User: What surface does the binder cover on this DinB family protein from Ferruginibacter sp.?

Target: MKKILLTYAAYNVWANQRMVDCVTNLSDEQIHKQINSSFGSVYAMLGHLWDVESIWWQRVKLNELVEWPGVKFSGSVLELCNHLMHQSKQWKEWIDIATETVLEHEFIYKNSKKEQFKQPVSEALHHLFNHQTFHRGQLITMLKQVGVTELPNTDLIAFYRKK

Starting binder, an 83-residue minibinder: MTFDELLEIALSGSEEEVERALRAYFGEQFPEYRERARAEVRRIRAEPGASPEELREQLYWVLTSLLYRYQADVVEERRRREQ

Predicted structure:
Amino acid sequence: MKKILLTYAAYNVWANQRMVDCVTNLSDEQIHKQINSSFGSVYAMLGHLWDVESIWWQRVKLNELVEWPGVKFSGSVLELCNHLMHQSKQWKEWIDIATETVLEHEFIYKNSKKEQFKQPVSEALHHLFNHQTFHRGQLITMLKQVGVTELPNTDLIAFYRKK
Amino acid sequence: MTFDELLEIALSGSEEEVERALRAYFGEQFPEYRERARAEVRRIRAEPGASPEELREQLYWVLTSLLYRYQADVVEERRRREQ
Repeated sequence: MKKILLTYAAYNVWANQRMVDCVTNLSDEQIHKQINSSFGSVYAMLGHLWDVESIWWQRVKLNELVEWPGVKFSGSVLELCNHLMHQSKQWKEWIDIATETVLEHEFIYKNSKKEQFKQPVSEALHHLFNHQTFHRGQLITMLKQVGVTELPNTDLIAFYRKK
Repeated sequence: MTFDELLEIALSGSEEEVERALRAYFGEQFPEYRERARAEVRRIRAEPGASPEELREQLYWVLTSLLYRYQADVVEERRRREQ
């Protein structure tokens, strides 16, 4: 279980890096263009990717107040991408130092509605990386809508083949 | 050692055995976590009227929560030093 989860965390870092490499080459107009989608713009979607990874990090630390750093962020896209990559690497490292039995144990957290949940941390992290994969798919569509023609390949099998 | 082995020692071990077991999970970095864990083990074991199953459950939740936070702090400090 740990080996697969750690590989998924490594994939998440790799996939986010490929998105970041694409996004940091775009103009400010492309980054901030309002798209008729749930997330509004490429910039806002990147903020959401960071938010989700940060929210779960705060939950694992059992913080009473969970903050949404991407929603409040108004810095450059480069700074935003650096925050996302930093958080993704923290997750990979946290899983790497955890033992198999620690990953199987439950923790308690509350969602934004203050509803309490009890979940094995391995399941929460599997969900996190799967959720990010879903949103990266949405981000690919948004990149196409702002005129990107050379879209990054973030297929999981491509990650496995690079070795 | 496994986390279940840590819980068994936390339930019934000597002060020295508990200290050794906690050192397997809480390192020298951020020693306040190991100090807090030891204090919580002592407090929980001293609860009058609690069954062994109740004590084990309390120890499970408190030690798990401290460990997860400890690991997050270790990782955050590592990332900070590498930047």

Reply: Its fourth helix lies across a largely hydrophobic target patch formed by W57, W94, I97, V102 and F107, bordered by K61, K89, E93 and H105. All structures and outcomes here are computational predictions, not measurements.

User: Binder R69 rests against target K61. Does R69→E strengthen or weaken the complex?

Reply: It is predicted to weaken it greatly, leaving no reliable binding pose. An acid beside lysine looks attractive, so the contacts do not explain this. The starting design remains the parent sequence, the best so far.

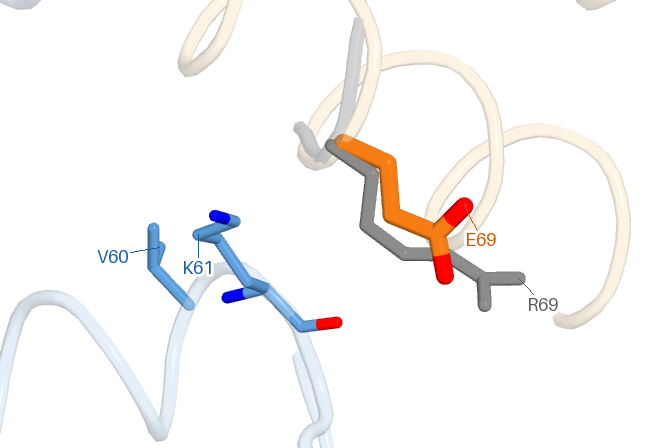
R69→E laid onto the earlier pose near target V60 and K61, with the old side chain gray, the new one orange and target residues blue. Here and below, any dashes link polar atoms that lie close in one sampled model; only those that persist from model to model count as bonds in the text.

User: Binder Y68 contacts target W94, V102, F107 and V121 and hydrogen-bonds to the target backbone. E76 bonds to target W57 and K61. Comment on whether Y68→W with E76→N favours binding.

Reply: The pair strongly disfavours predicted binding, and no trustworthy pose emerges. Tryptophan may be too bulky, and asparagine cannot keep the salt bridge to K61, but their effects cannot be separated.

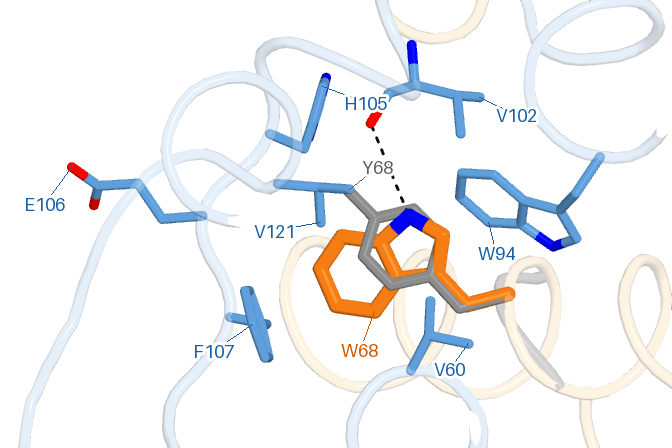
Y68→W near target W94, V102 and F107.

User: Binder A72 sits against target W57 and K61, and R79 against H86, K89 and Q90. Is the A72→F, R79→E variant a stronger binder?

Reply: No, it is predicted to be far weaker, with no dependable pose. Glutamate should relieve repulsion from K89, so crowding by phenylalanine is a plausible but unproven cause.

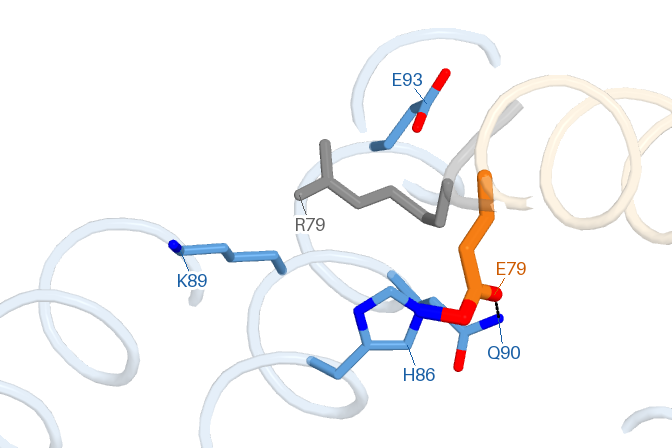
R79→E near target H86, K89 and Q90.

User: Binder T64 only grazes target E106. Predict the outcome of T64→S on complex formation.

Reply: Complex formation is predicted to be disfavoured. Serine makes no lasting contact, and binder Y68 loses its hydrogen bond to the target's V102 backbone, suggesting a small shift in how the helix sits.

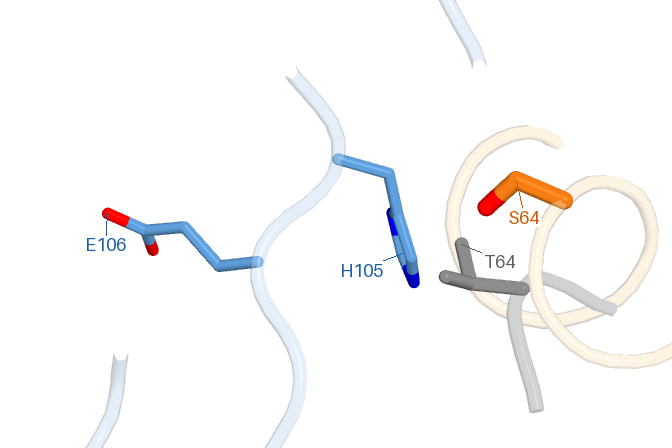
T64→S near target H105 and E106.

User: Is T64→G, at that same lightly touching position, deleterious to binding?

Reply: No, it is predicted to be advantageous, and this design becomes the parent sequence. Glycine just brushes target H105, but binder Y60 gains a backbone hydrogen bond with H105, and Y68 now leans on it. Removing the side chain may let the helix settle closer, though serine shows that merely shrinking it is not enough.

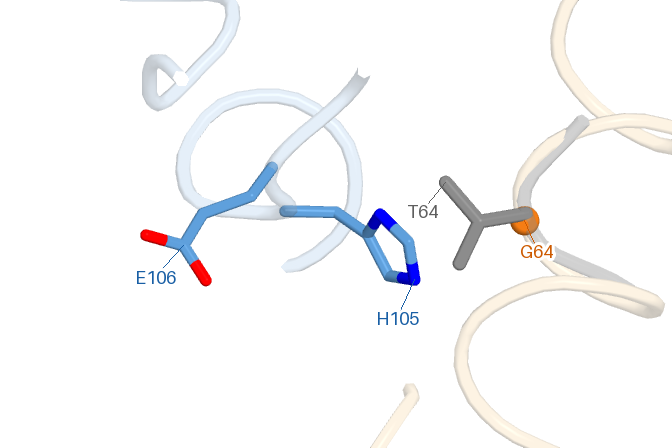
T64→G near target H105 and E106.

User: Binder W61 covers target E106, F107, I108 and K118. Y68 contacts and hydrogen-bonds with target W94, V102 and H105, also touching F107 and V121. Does W61→Q with Y68→L strengthen or weaken the complex?

Reply: The pair strengthens the modelled complex, and both changes enter the parent sequence. Q61 hydrogen-bonds to the target's E106 backbone and touches I108, while L68 nestles among target V60, W94, H105, F107 and V121. Binder E57 gains a salt bridge to target K118, and F3 leaves target H105 while lying against T101. Smaller side chains may fit more comfortably, but neither change can take sole credit.

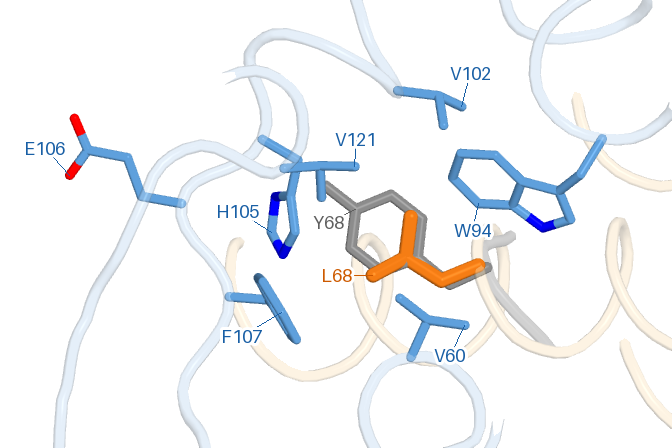
Y68→L among target V60, W94, H105, F107 and V121.

User: Binder A72 still lies against target W57 and K61. Does A72→R favour or disfavour binding?

Reply: It heavily disfavours predicted binding. Arginine touches the same residues but puts positive charge beside K61, and binder E76 loses its salt bridge to that lysine. Together with the phenylalanine design, this suggests there is little room here.

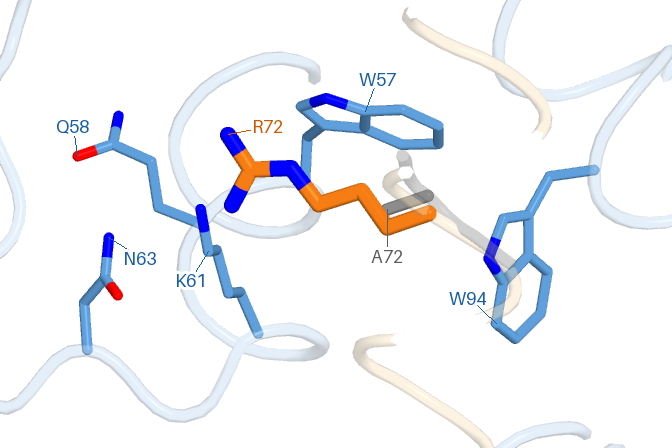
A72→R near target W57 and K61.

User: Binder R69 now hydrogen-bonds to the backbone of target K61 as well as touching it. Is the R69→V variant a stronger binder?

Reply: No, it is expected to bind about as well, so the parent sequence stands. Valine gives up the hydrogen bond and contacts target K61 and L62. Positive charge seems dispensable here, even though glutamate is poorly tolerated.

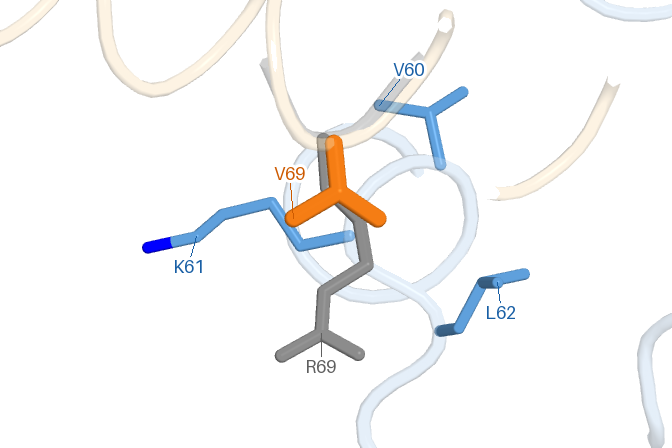
R69→V near target K61 and L62.

User: Binder L68 touches target V60, W94, H105, F107 and V121, and R69 bonds to K61. Predict the outcome of L68→I with R69→Q.

Reply: Complex formation is predicted to be disfavoured. I68 no longer reaches target F107 or V121, Q69 touches K61 without the hydrogen bond, and binder Q71 loses its bond to target W94. Isoleucine branches nearer the backbone than leucine and may fill the pocket less well, though either change could contribute.

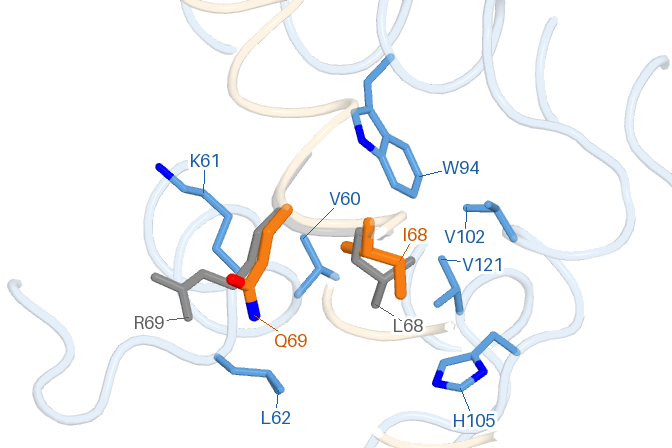
L68→I and R69→Q near target K61, W94, H105 and V121.

User: Binder Q71 hydrogen-bonds to the target's W94 backbone and contacts W94, I97, A98 and V102. Is Q71→L deleterious?

Reply: No, the prediction is advantageous, and L71 joins the parent sequence. Leucine lies against target W94, I97 and V102, and binder L67 gains contact with V102. These greasy surroundings probably reward a nonpolar side chain more than a hydrogen bond.

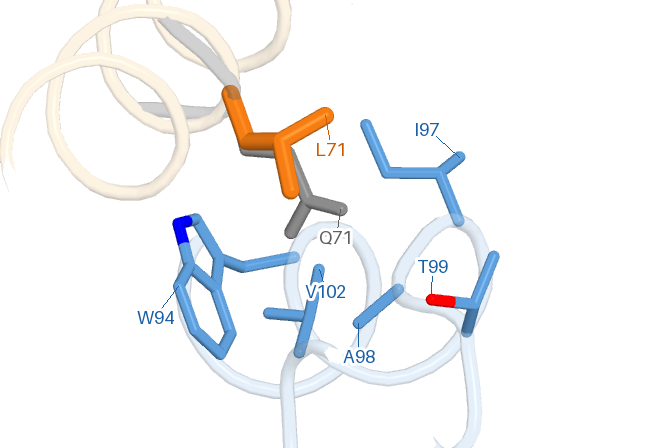
Q71→L near target W94, I97 and V102.

User: Binder Y25, on the second helix, skims target T101. Does Y25→F strengthen or weaken the complex?

Reply: It does neither in the prediction, and Y25 stays. Phenylalanine has no persistent target contact, so the hydroxyl apparently adds little.

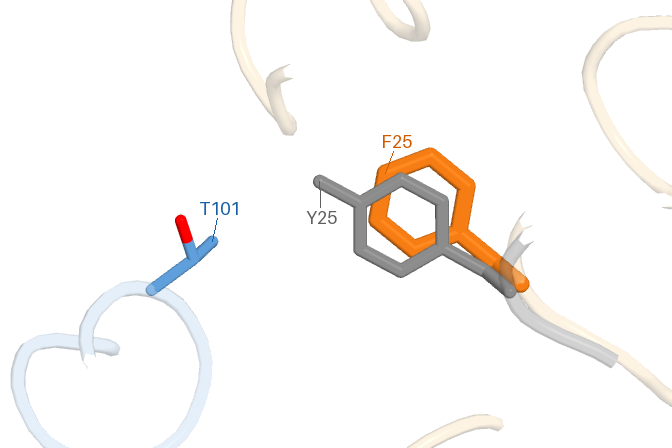
Y25→F near target T101.

User: Binder Y60 lies against target H105 and hydrogen-bonds to it and the E106 backbone. S65 grazes target L62 and H105. Comment on whether Y60→E with S65→N favours binding.

Reply: Predicted binding hardly moves, and neither change is kept. E60 retains only a slight touch on H105, while N65 hydrogen-bonds to H105 and contacts L62. Binder Q61 leaves target I108 and bonds to K118, which loses its salt bridge with binder E57. Gains and losses may cancel.

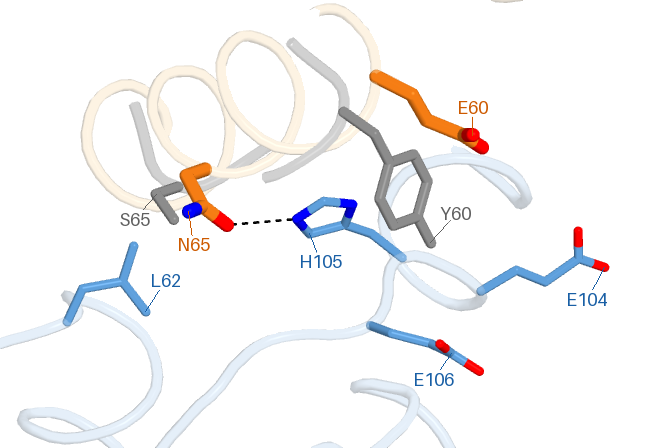
Y60→E and S65→N near target L62, H105 and E106.

User: Returning to binder Y25 and its faint contact with target T101, is the Y25→L variant a stronger binder?

Reply: No, its computed binding is about the same, and it is not adopted. Leucine makes no stable contact, although binder L71 picks up target A98. The interface seems not to need a ring here.

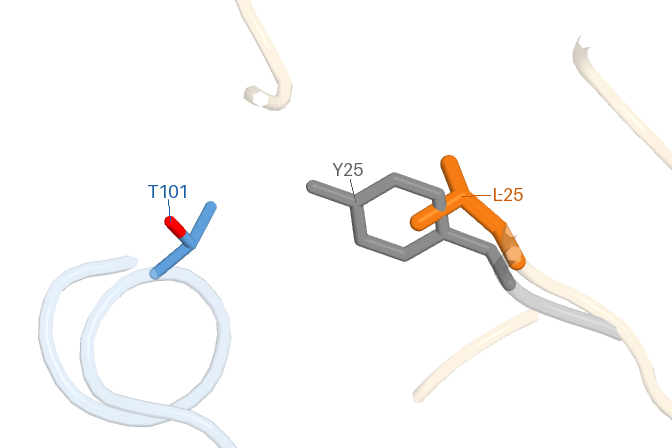
Y25→L near target T101.

User: Binder G64 just brushes target H105. Predict the outcome of G64→Q.

Reply: Complex formation is predicted to be strongly disfavoured. Glutamine contacts target L62 and H105 and hydrogen-bonds to the latter, but binder Y60 loses its own bond to H105, and binder E57 its salt bridge to target K118. The added side chain probably displaces a better arrangement of its neighbours.

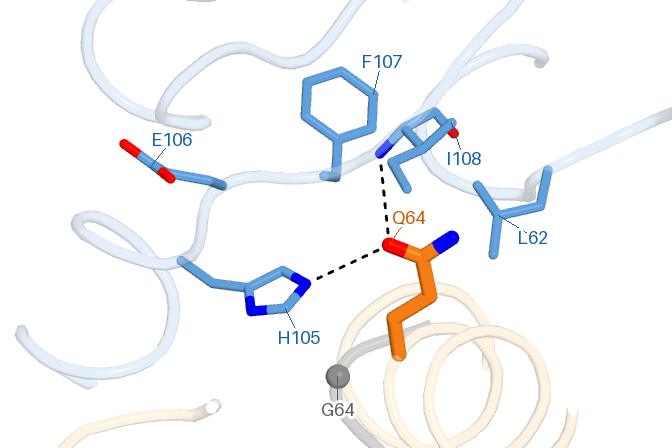
G64→Q near target L62, H105 and E106.

User: Binder L68 contacts target W94, H105, F107 and V121, with a backbone hydrogen bond to W94. R78 lightly touches target E93 and I97. Is L68→Y with R78→H deleterious?

Reply: Yes, it is predicted to be deleterious. Y68 adds target V60 and V102 and a hydrogen bond to H105, while H78 bonds to target E93. Binder Y60 trades its side-chain bond with H105 for a backbone one. These contacts do not readily explain the decline, and neither change can be singled out.

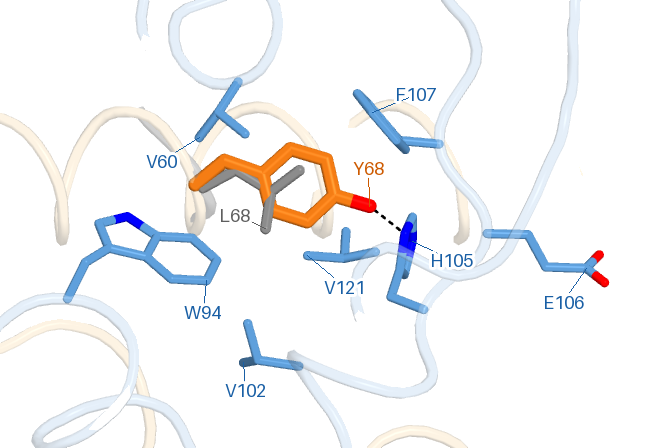
L68→Y among target W94, V102, H105 and F107.

User: Binder S65 has only glancing contact with target L62 and H105. Does S65→E strengthen or weaken the complex?

Reply: It weakens the predicted complex. Glutamate rests against L62, and binder Q61 loses contact with target I108. Placing a charge against leucine without a partner may be costly.

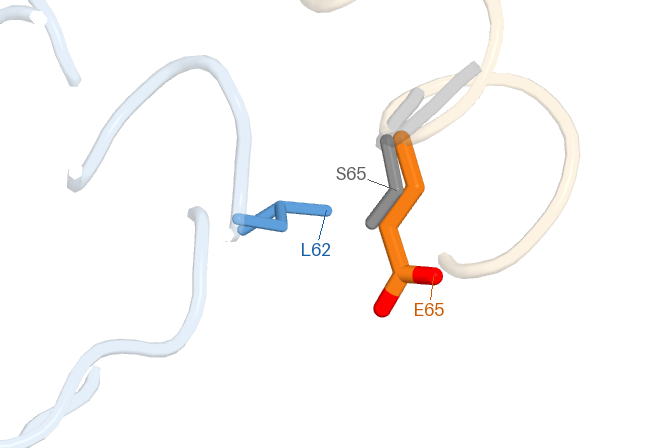
S65→E beside target L62.

User: With binder S65 grazing target L62 and H105, and R69 bonded to target K61, does S65→N with R69→Q favour or disfavour binding?

Reply: It is predicted to do neither, leaving the parent sequence unchanged. N65 contacts L62 and hydrogen-bonds to H105, while Q69 keeps the bond to the K61 backbone and reaches L62. Binder Y60 loses its bond to H105, and Q61 its contact with target I108, so this looks like an even exchange.

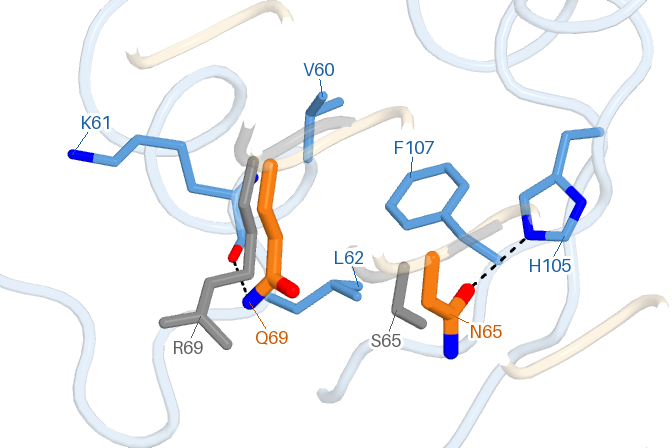
S65→N and R69→Q near target K61, L62 and H105.

User: Which design is best overall?

Reply: The one carrying W61→Q, T64→G, Y68→L and Q71→L. Its predicted binding is far better than the starting design's, and its interface is modelled with confidence.

Final binder: MTFDELLEIALSGSEEEVERALRAYFGEQFPEYRERARAEVRRIRAEPGASPEELREQLYQVLGSLLLRYLADVVEERRRREQ

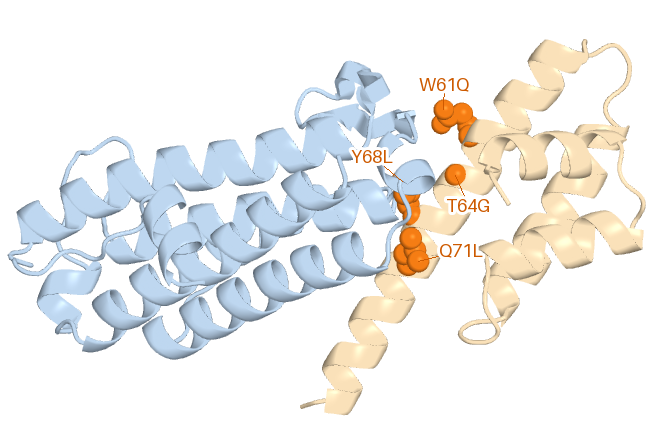
The final complex, with the target pale blue, the binder pale orange and side chains that differ from the start as orange spheres.

User: What does this target want from a binder?

Reply: The predictions favour a closely seated helix with a nonpolar centre. Binder L68 fits against target W94, H105, F107 and V121, and L71 against W94, I97 and V102, though the preference for L68 rests on paired changes. Binder L67, V74 and V75 extend that surface but are never varied. Glycine does best at binder position 64, and alanine at 72.

Around this centre, polar groups find partners: binder E57 with target K118, Y60 with H105, Q61 with the E106 backbone, and E76 with W57 and K61. Binder position 25 tolerates substitution, and 69 accepts valine or, alongside N65, glutamine.

The predictions argue against side chains at binder position 64, bulk or positive charge at 72, and glutamate at 65 or 69. An extra hydrogen bond appears to offer little when it costs a neighbour its own.